# Side-chain swaps in a minibinder against a Fusobacterium protein

The target is the DNA polymerase III delta N-terminal domain-containing protein from Fusobacterium sp.

Target sequence: MNKYIYYVEGEDEQKIVDTLKSKGNEYIISGKAIVFNMARDEIKKSQLMSLNKNTVVVIVVDNDLFFGNFSNPEIHKQRILKNISLLKKYCKDIVVIIQKENLEDEIIRSTSIKKIEELLNSLSKSEWKSDLIKEKNLMKKLLNKKFDFDKFWKADLPKFIKNIKTSDEIRLK

Starting binder: SSAREIVRRLLLEVLRDDEDEAAYIYRLFKGVLADGDGDDFDDEDLYYFLMVVLDPDDAEEFMRRFRRERGR

Folding the sequences together gives this model.
Amino acid sequence: MNKYIYYVEGEDEQKIVDTLKSKGNEYIISGKAIVFNMARDEIKKSQLMSLNKNTVVVIVVDNDLFFGNFSNPEIHKQRILKNISLLKKYCKDIVVIIQKENLEDEIIRSTSIKKIEELLNSLSKSEWKSDLIKEKNLMKKLLNKKFDFDKFWKADLPKFIKNIKTSDEIRLK
Amino acid sequence: SSAREIVRRLLLEVLRDDEDEAAYIYRLFKGVLADGDGDDFDDEDLYYFLMVVLDPDDAEEFMRRFRRERGR
């Protein structure tokens, strides 16, 4: 029986994982969600030693860390490649999920909303993540905005990452 | 030849003389595995790195040639 661990960039992505995996929704395979940015930080030996050959590691990262206006995309590429190489020694398998730009973009593209503050009727754009994290019925709010899971977390891997499984491996729907 | 020189040459060979792709992957290799002047990366680390950045058949062929040249 495989154990799944999701490593995500922030508490907003952690909330999404918890929502999608929950009983009654079951869009994705259930697993623990830990806030740790695999493109920014090197995984420590103690974290590696907590893994085993029954564990599937799921990495969720923003594509904009590797391209665009980020201050040093080459370091982020090197960081995630280093972490993947280390993880392969300790876990059963690795799944990489690329957010095409960021979580805001993923939600807008997968729903009927045009601005992220429309999802939860946030007072301003700056409050949308806090509102998301606090929302007790997030799946209902997503569905009210015609959430289409087929458009969510479907971005291709960047060219420098090959032979790694994608979101198809953790999707139940 | 140093391990790094072997890696640079074999990348070009398994990538069928695609100089731009070989140089790019070599640059990634240096950033991930070859600290400073080092030839002290182990073969397992190299294998897992190559499996991420190359097609599997190319990575396997690379490792066969690399081990042969290193006497391993």

Every structure and binding outcome here comes from prediction, and none has been measured.

## Mutant 1

Q: What is the call on swapping the binder's G to A at position 31 and V to E at position 32: keep, cut, or indifferent?

A: Cut; predicted binding worsens sharply. In the starting design, our first baseline, V32 on helix 2 rests against target Q78, L81 and K82, while G31 grazes Q78. The mutant cannot be placed reliably. A charge beside the target's nonpolar L81 may be costly, though neither swap is tested alone.

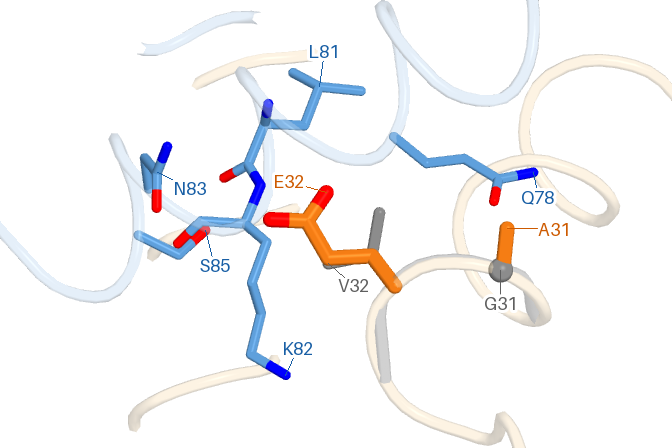
V to E at position 32 and G to A at position 31, overlaid on the baseline pose near target Q78, L81 and K82, with old side chains gray, new ones orange and target residues blue. Each close-up shows one of several predicted models, with close polar atoms joined by dashes; the text goes by what most predictions agree on, which may be fewer bonds.

## Mutant 2

Q: With L to G at position 28 and M to E at position 51, is the predicted binder stronger or weaker?

A: Weaker, so the baseline stands. Binder L28 leans on target L81, and M51 hydrogen-bonds through its backbone to target N163. The mutant's pose is uncertain, but glycine removes a nonpolar side chain and may also loosen helix 2.

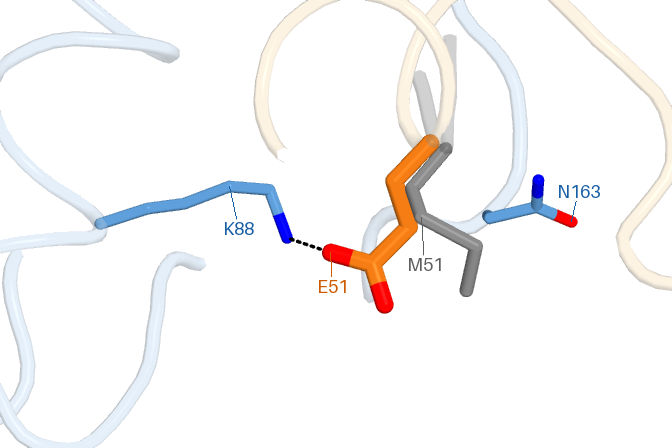
M to E at position 51, beside target K88 and N163.

## Mutant 3

Q: Classify the modelled effect on affinity of E to S at position 44 and V to A at position 53: enhancing, neutral, or detrimental?

A: Detrimental, and both swaps are dropped. On binder helix 3, E44 lies against target K89 and V53 against target L81. Shorter side chains plausibly lose that reach, though there is no dependable pose to confirm it.

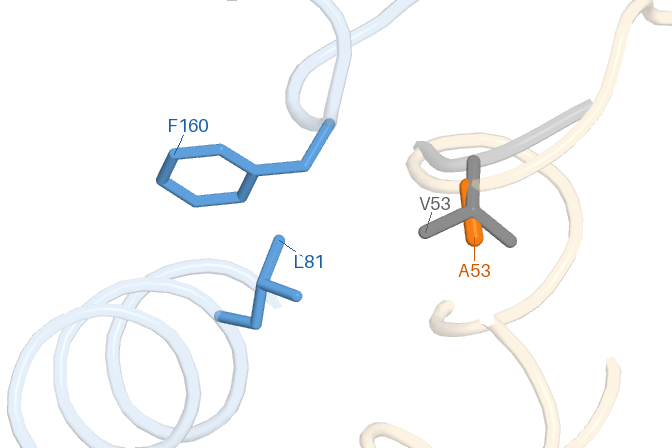
V to A at position 53, near target L81 and F160.

## Mutant 4

Q: Should I expect V to I at position 53 and L to F at position 54 to leave binding intact, or change it?

A: Expect a large change for the worse; the baseline stays. Binder V53 touches target L81, and the backbone of loop residue L54 hydrogen-bonds to target N163. Both replacements are hydrophobic, yet no convincing complex emerges. Their extra bulk may not fit where helix 3 ends.

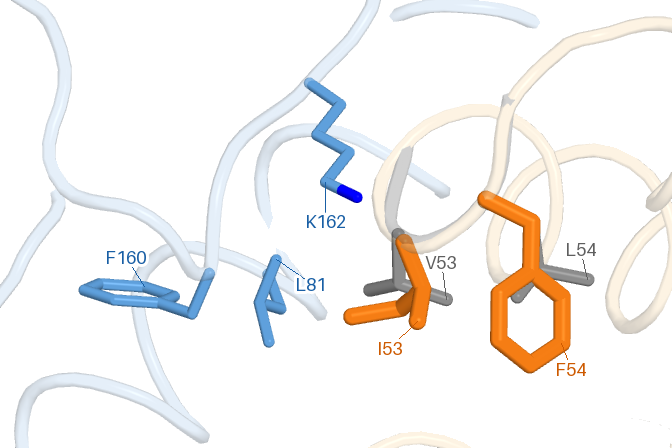
V to I at position 53 and L to F at position 54, with target L81, F160 and K162.

## Mutant 5

Q: Keep, cut, or indifferent: V to W at position 32 with E to K at position 44?

A: Cut; computed binding worsens. The mutant's placement is unresolved. Tryptophan may crowd valine's spot against target Q78, L81 and K82, while lysine could repel target K89, which the binder's glutamate touches in the baseline.

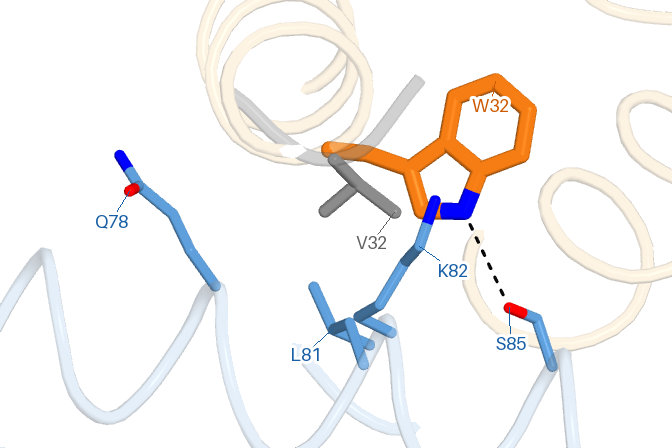
V to W at position 32, among target Q78, L81, K82 and S85.

## Mutant 6

Q: Would G to R at position 31 and Y to K at position 48 give a stronger or weaker predicted binder?

A: Much weaker, so neither is kept. In the baseline, binder G31 skims target Q78 and Y48 lies along target K88 and K89. The mutant has no trustworthy pose, but added positive charge probably suits this lysine-rich target helix poorly.

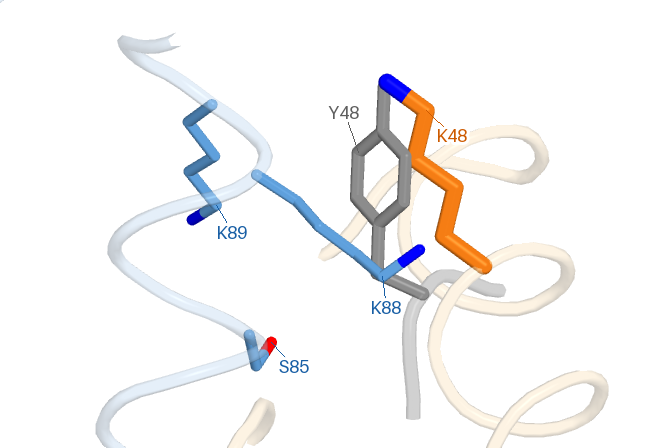
Y to K at position 48, beside target S85, K88 and K89.

## Mutant 7

Q: Are Y to F at position 24 and V to R at position 32 together enhancing, neutral, or detrimental for predicted affinity?

A: Strongly detrimental; the baseline holds. Phenylalanine lacks the hydroxyl of binder Y24, a residue that hydrogen-bonds to target K77. Arginine puts a long, positive side chain where valine meets target L81 and K82. Either could explain why the model finds no clear binding position.

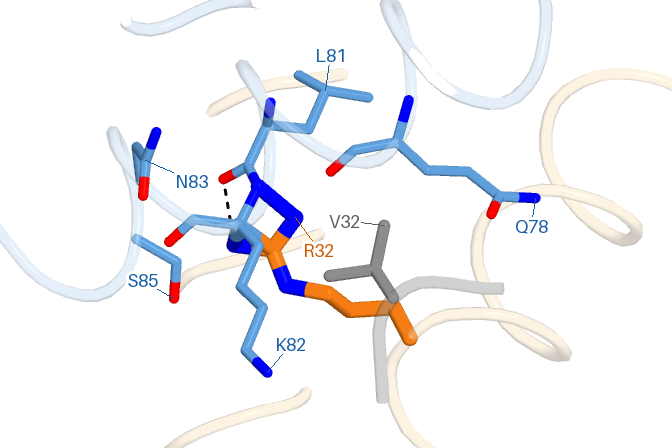
V to R at position 32, near target Q78, L81 and K82.

## Mutant 8

Q: Should V to K at position 32 and P to H at position 56 leave predicted binding intact, or change it?

A: Change it, much for the worse, so both are discarded. Binder P56, on helix 4, rests on target N163 in the baseline; the mutant's contacts are uncertain. Both charges at position 32 have now accompanied large losses, suggesting that the spot beside target L81 prefers a nonpolar residue.

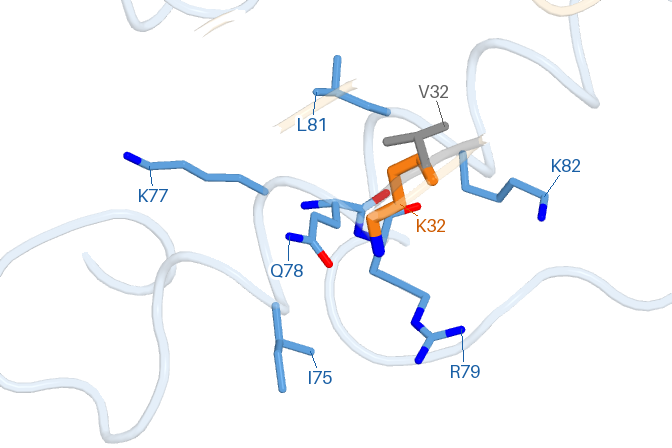
V to K at position 32, overlaid on the baseline pose near target Q78, L81 and K82.

## Mutant 9

Q: Give me a call on E to D at position 44 and L to Y at position 54: keep, cut, or indifferent?

A: Cut; modelled binding worsens. No reliable complex is predicted. Aspartate retains the charge but may reach target K89 less well. Tyrosine, like phenylalanine earlier, may disturb the binder loop whose backbone bonds to target N163.

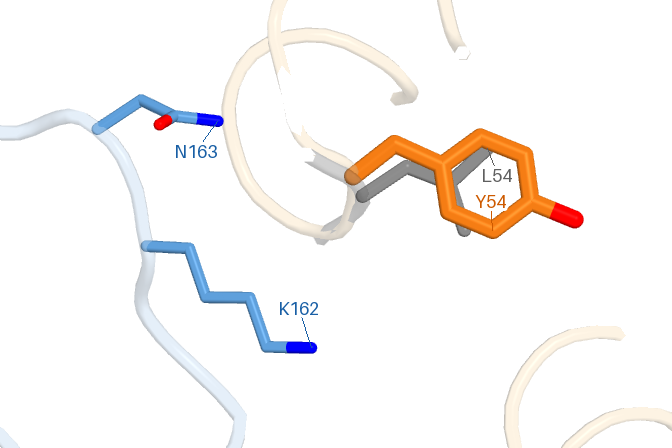
L to Y at position 54, beside target K162 and N163.

## Mutant 10

Q: After V to A at position 32 and Y to N at position 48, would you predict a stronger or weaker binder?

A: Much stronger, and this becomes the baseline. Binder A32 still touches target Q78 and K82 but no longer L81. N48 sits against target S85 and K88, where tyrosine met K88 and K89. Elsewhere, binder L28 gains contact with target K77, and backbone hydrogen bonds appear from binder R27 to target Q78 and from binder D45 to target S85.

Smaller side chains may let both binder helices settle better against the target helix. The credit belongs to the pair, since neither swap is isolated.

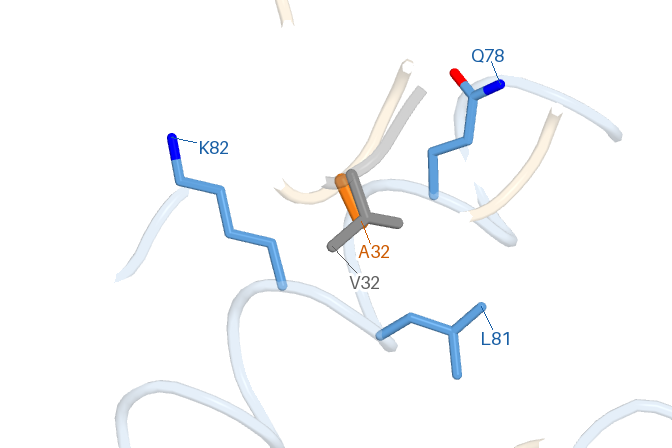
V to A at position 32, with target Q78, L81 and K82.

## Mutant 11

Q: How do Y to W at position 24 and D to F at position 42 rate for computed affinity: enhancing, neutral, or detrimental?

A: Detrimental, so neither carries forward. Binder W24 preserves tyrosine's contact with target F160 but hydrogen-bonds to target E74 instead of K77. In the binder loop, D42 forms a salt bridge with target K89, whereas F42 finds no lasting partner. Losing that charge pair may contribute.

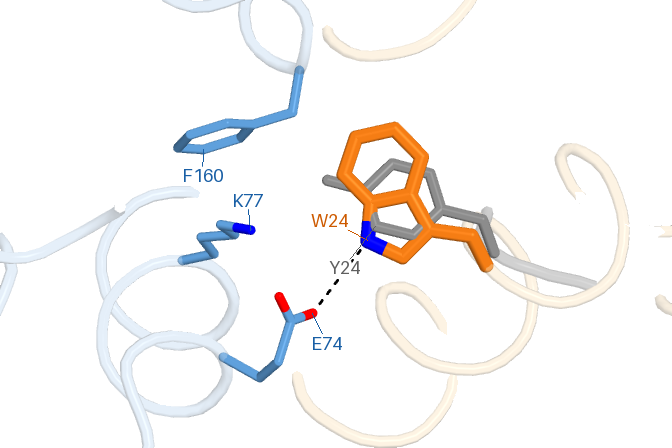
Y to W at position 24, near target E74, K77 and F160.

## Mutant 12

Q: Do you expect binding to stay intact or change with Y to K at position 24 and G to N at position 31?

A: It is predicted to fall steeply, and the baseline remains. The mutant cannot be positioned with confidence. Lysine gives up the ring that touches target F160 and brings a like charge toward target K77. Asparagine may crowd target Q78, which glycine only brushes.

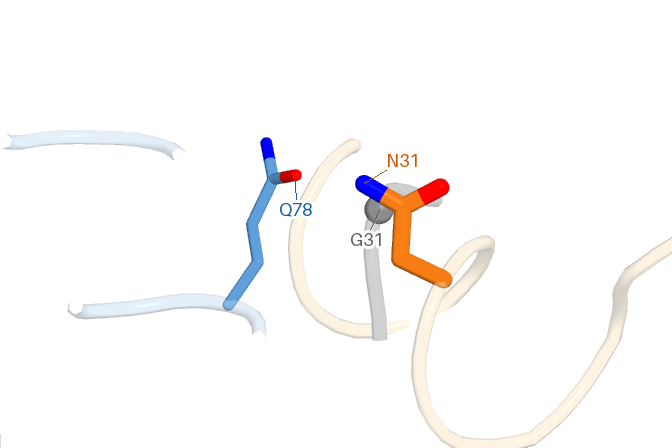
G to N at position 31, beside target Q78.

## Mutant 13

Q: For D to A at position 45 and V to L at position 52, is the call keep, cut, or indifferent?

A: Keep; predicted binding improves, and both join the baseline. Binder A45 only skims target S85, L86 and K89, giving up aspartate's salt bridge to K89 and backbone hydrogen bond to S85. The backbone of binder F49 now bonds to that serine instead.

Binder L52 retains the contacts with target L81 and I164 and the backbone-to-backbone hydrogen bond with K162, while trading I161 for I84. Leucine may fill this hydrophobic patch better, though its effect cannot be separated from alanine's.

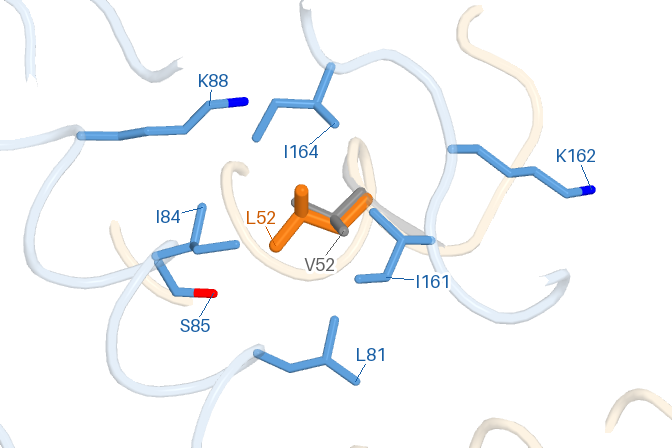
V to L at position 52, among target L81, I84, I161, K162 and I164.

## Mutant 14

Q: Is the modelled binder stronger or weaker with A to D at position 32 and L to W at position 54?

A: Far weaker; both are rejected. Baseline A32 nestles against target Q78 and K82, and the L54 backbone bonds to target N163. The mutant lacks a credible pose. It combines two features of earlier losses, a charge at 32 and an aromatic ring at 54, and either may be responsible.

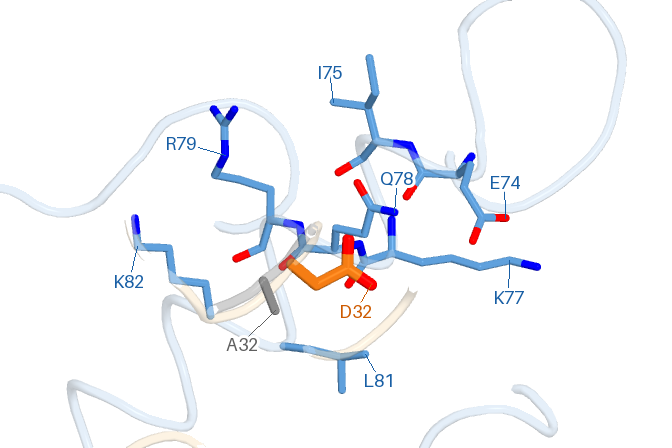
A to D at position 32, overlaid on the baseline pose near target Q78, L81 and K82.

## Mutant 15

Q: Classify A to N at position 32 plus N to F at position 48 for predicted affinity: enhancing, neutral, or detrimental?

A: Severely detrimental, leaving the baseline unchanged. Binder N32 hydrogen-bonds to target S85 in place of alanine's contacts with Q78 and K82. F48 touches target I84 and K88 but loses asparagine's hydrogen bond to the S85 backbone.

Binder Y24 switches its hydrogen bond from target K77 to E74, R27 loses target Q78, and L28 loses target K77, although M51 gains packing against target N163. The larger side chains seem to shift helix 2, at a cost the new contacts do not repay.

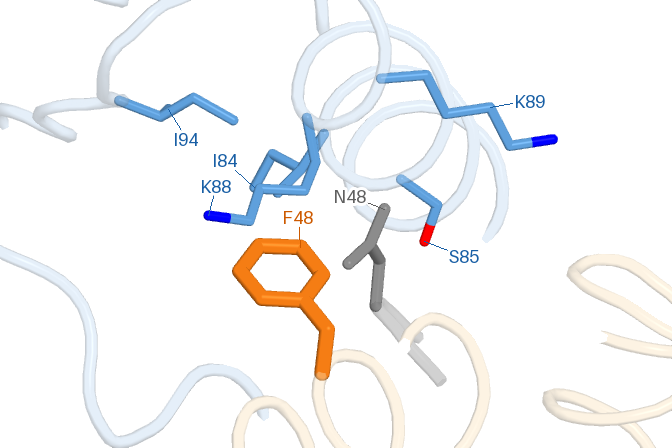
N to F at position 48, near target I84, S85, K88 and K89.

## Mutant 16

Q: Should I expect E to P at position 19 and F to V at position 62 to leave binding intact, or change it?

A: Expect a change for the better; both enter the baseline. Neither position 19 in helix 2 nor position 62 in helix 4 touches the target consistently, before or after, and binder R27 loses its backbone hydrogen bond to target Q78. The contacts do not explain this gain.

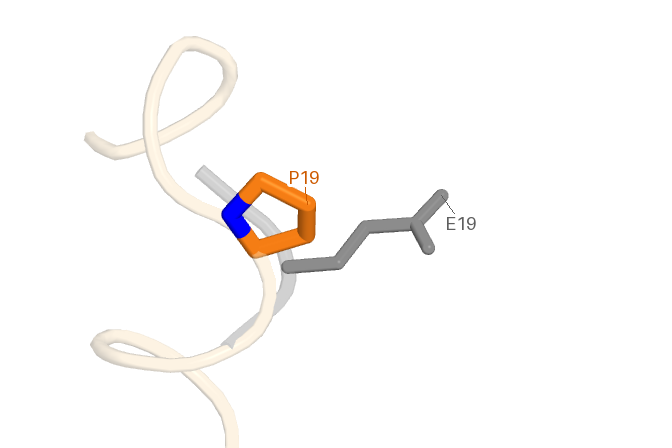
E to P at position 19, with no target residue close enough to draw.

## Mutant 17

Q: Keep, cut, or indifferent on S to T at position 2 and D to E at position 35?

A: Indifferent; predicted binding is about level, so the baseline stays. Both swaps are conservative and lie in binder loops, with no persistent target contact in either version, which probably accounts for the flat result.

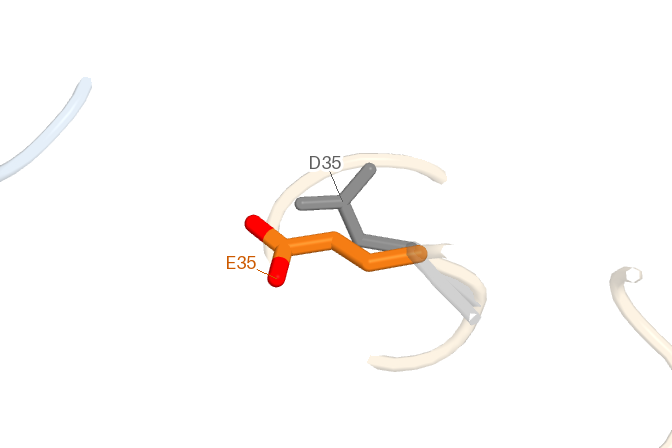
D to E at position 35, with no target residue near enough to show.

## The best design and what the target wants

Mutant 16 is the best design overall: SSAREIVRRLLLEVLRDDPDEAAYIYRLFKGALADGDGDDFDDEALYNFLMLVLDPDDAEEVMRRFRRERGR

It carries the swaps from mutants 10, 13 and 16. Its interface is modelled with confidence, and it is predicted to bind far better than the start.

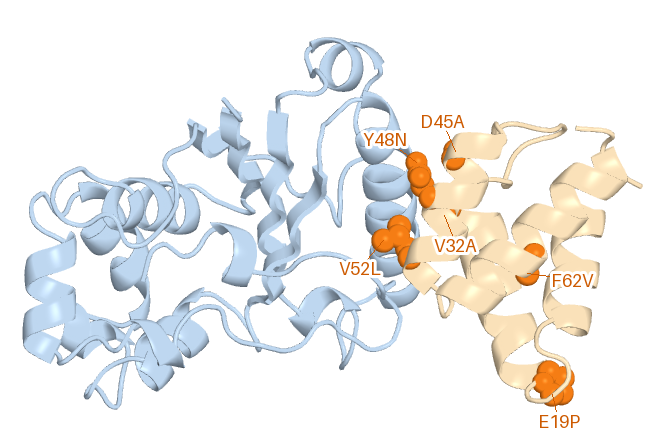
The whole final complex, with the target pale blue, the binder pale orange and side chains that differ from the start as orange spheres.

Because every swap came paired, preferences at single positions are inferences. The predictions favor a hydrophobic center, with binder L28, F49, L52 and V53 gathered around target L81, and L52 also reaching target I84 and I164. Beside it, they favor compact residues: glycine at 31, a small nonpolar alanine at 32, and at 48 an asparagine that can hydrogen-bond to the backbone of target S85.

Around the rim, they favor tyrosine at 24, hydrogen-bonding to target E74 and K77, and acidic residues near target lysines: binder D42 and E44 by K89, and binder D55 by K162. The salt bridge from position 45 appears dispensable. The binder backbone at 51, 52 and 54 holds the target loop at K162 and N163, with binder P56 resting alongside.

The predictions argue against charge or bulk at 32, aromatic rings at 48 or 54, trimming L28, resizing V53, and placing positive side chains opposite the target's lysines.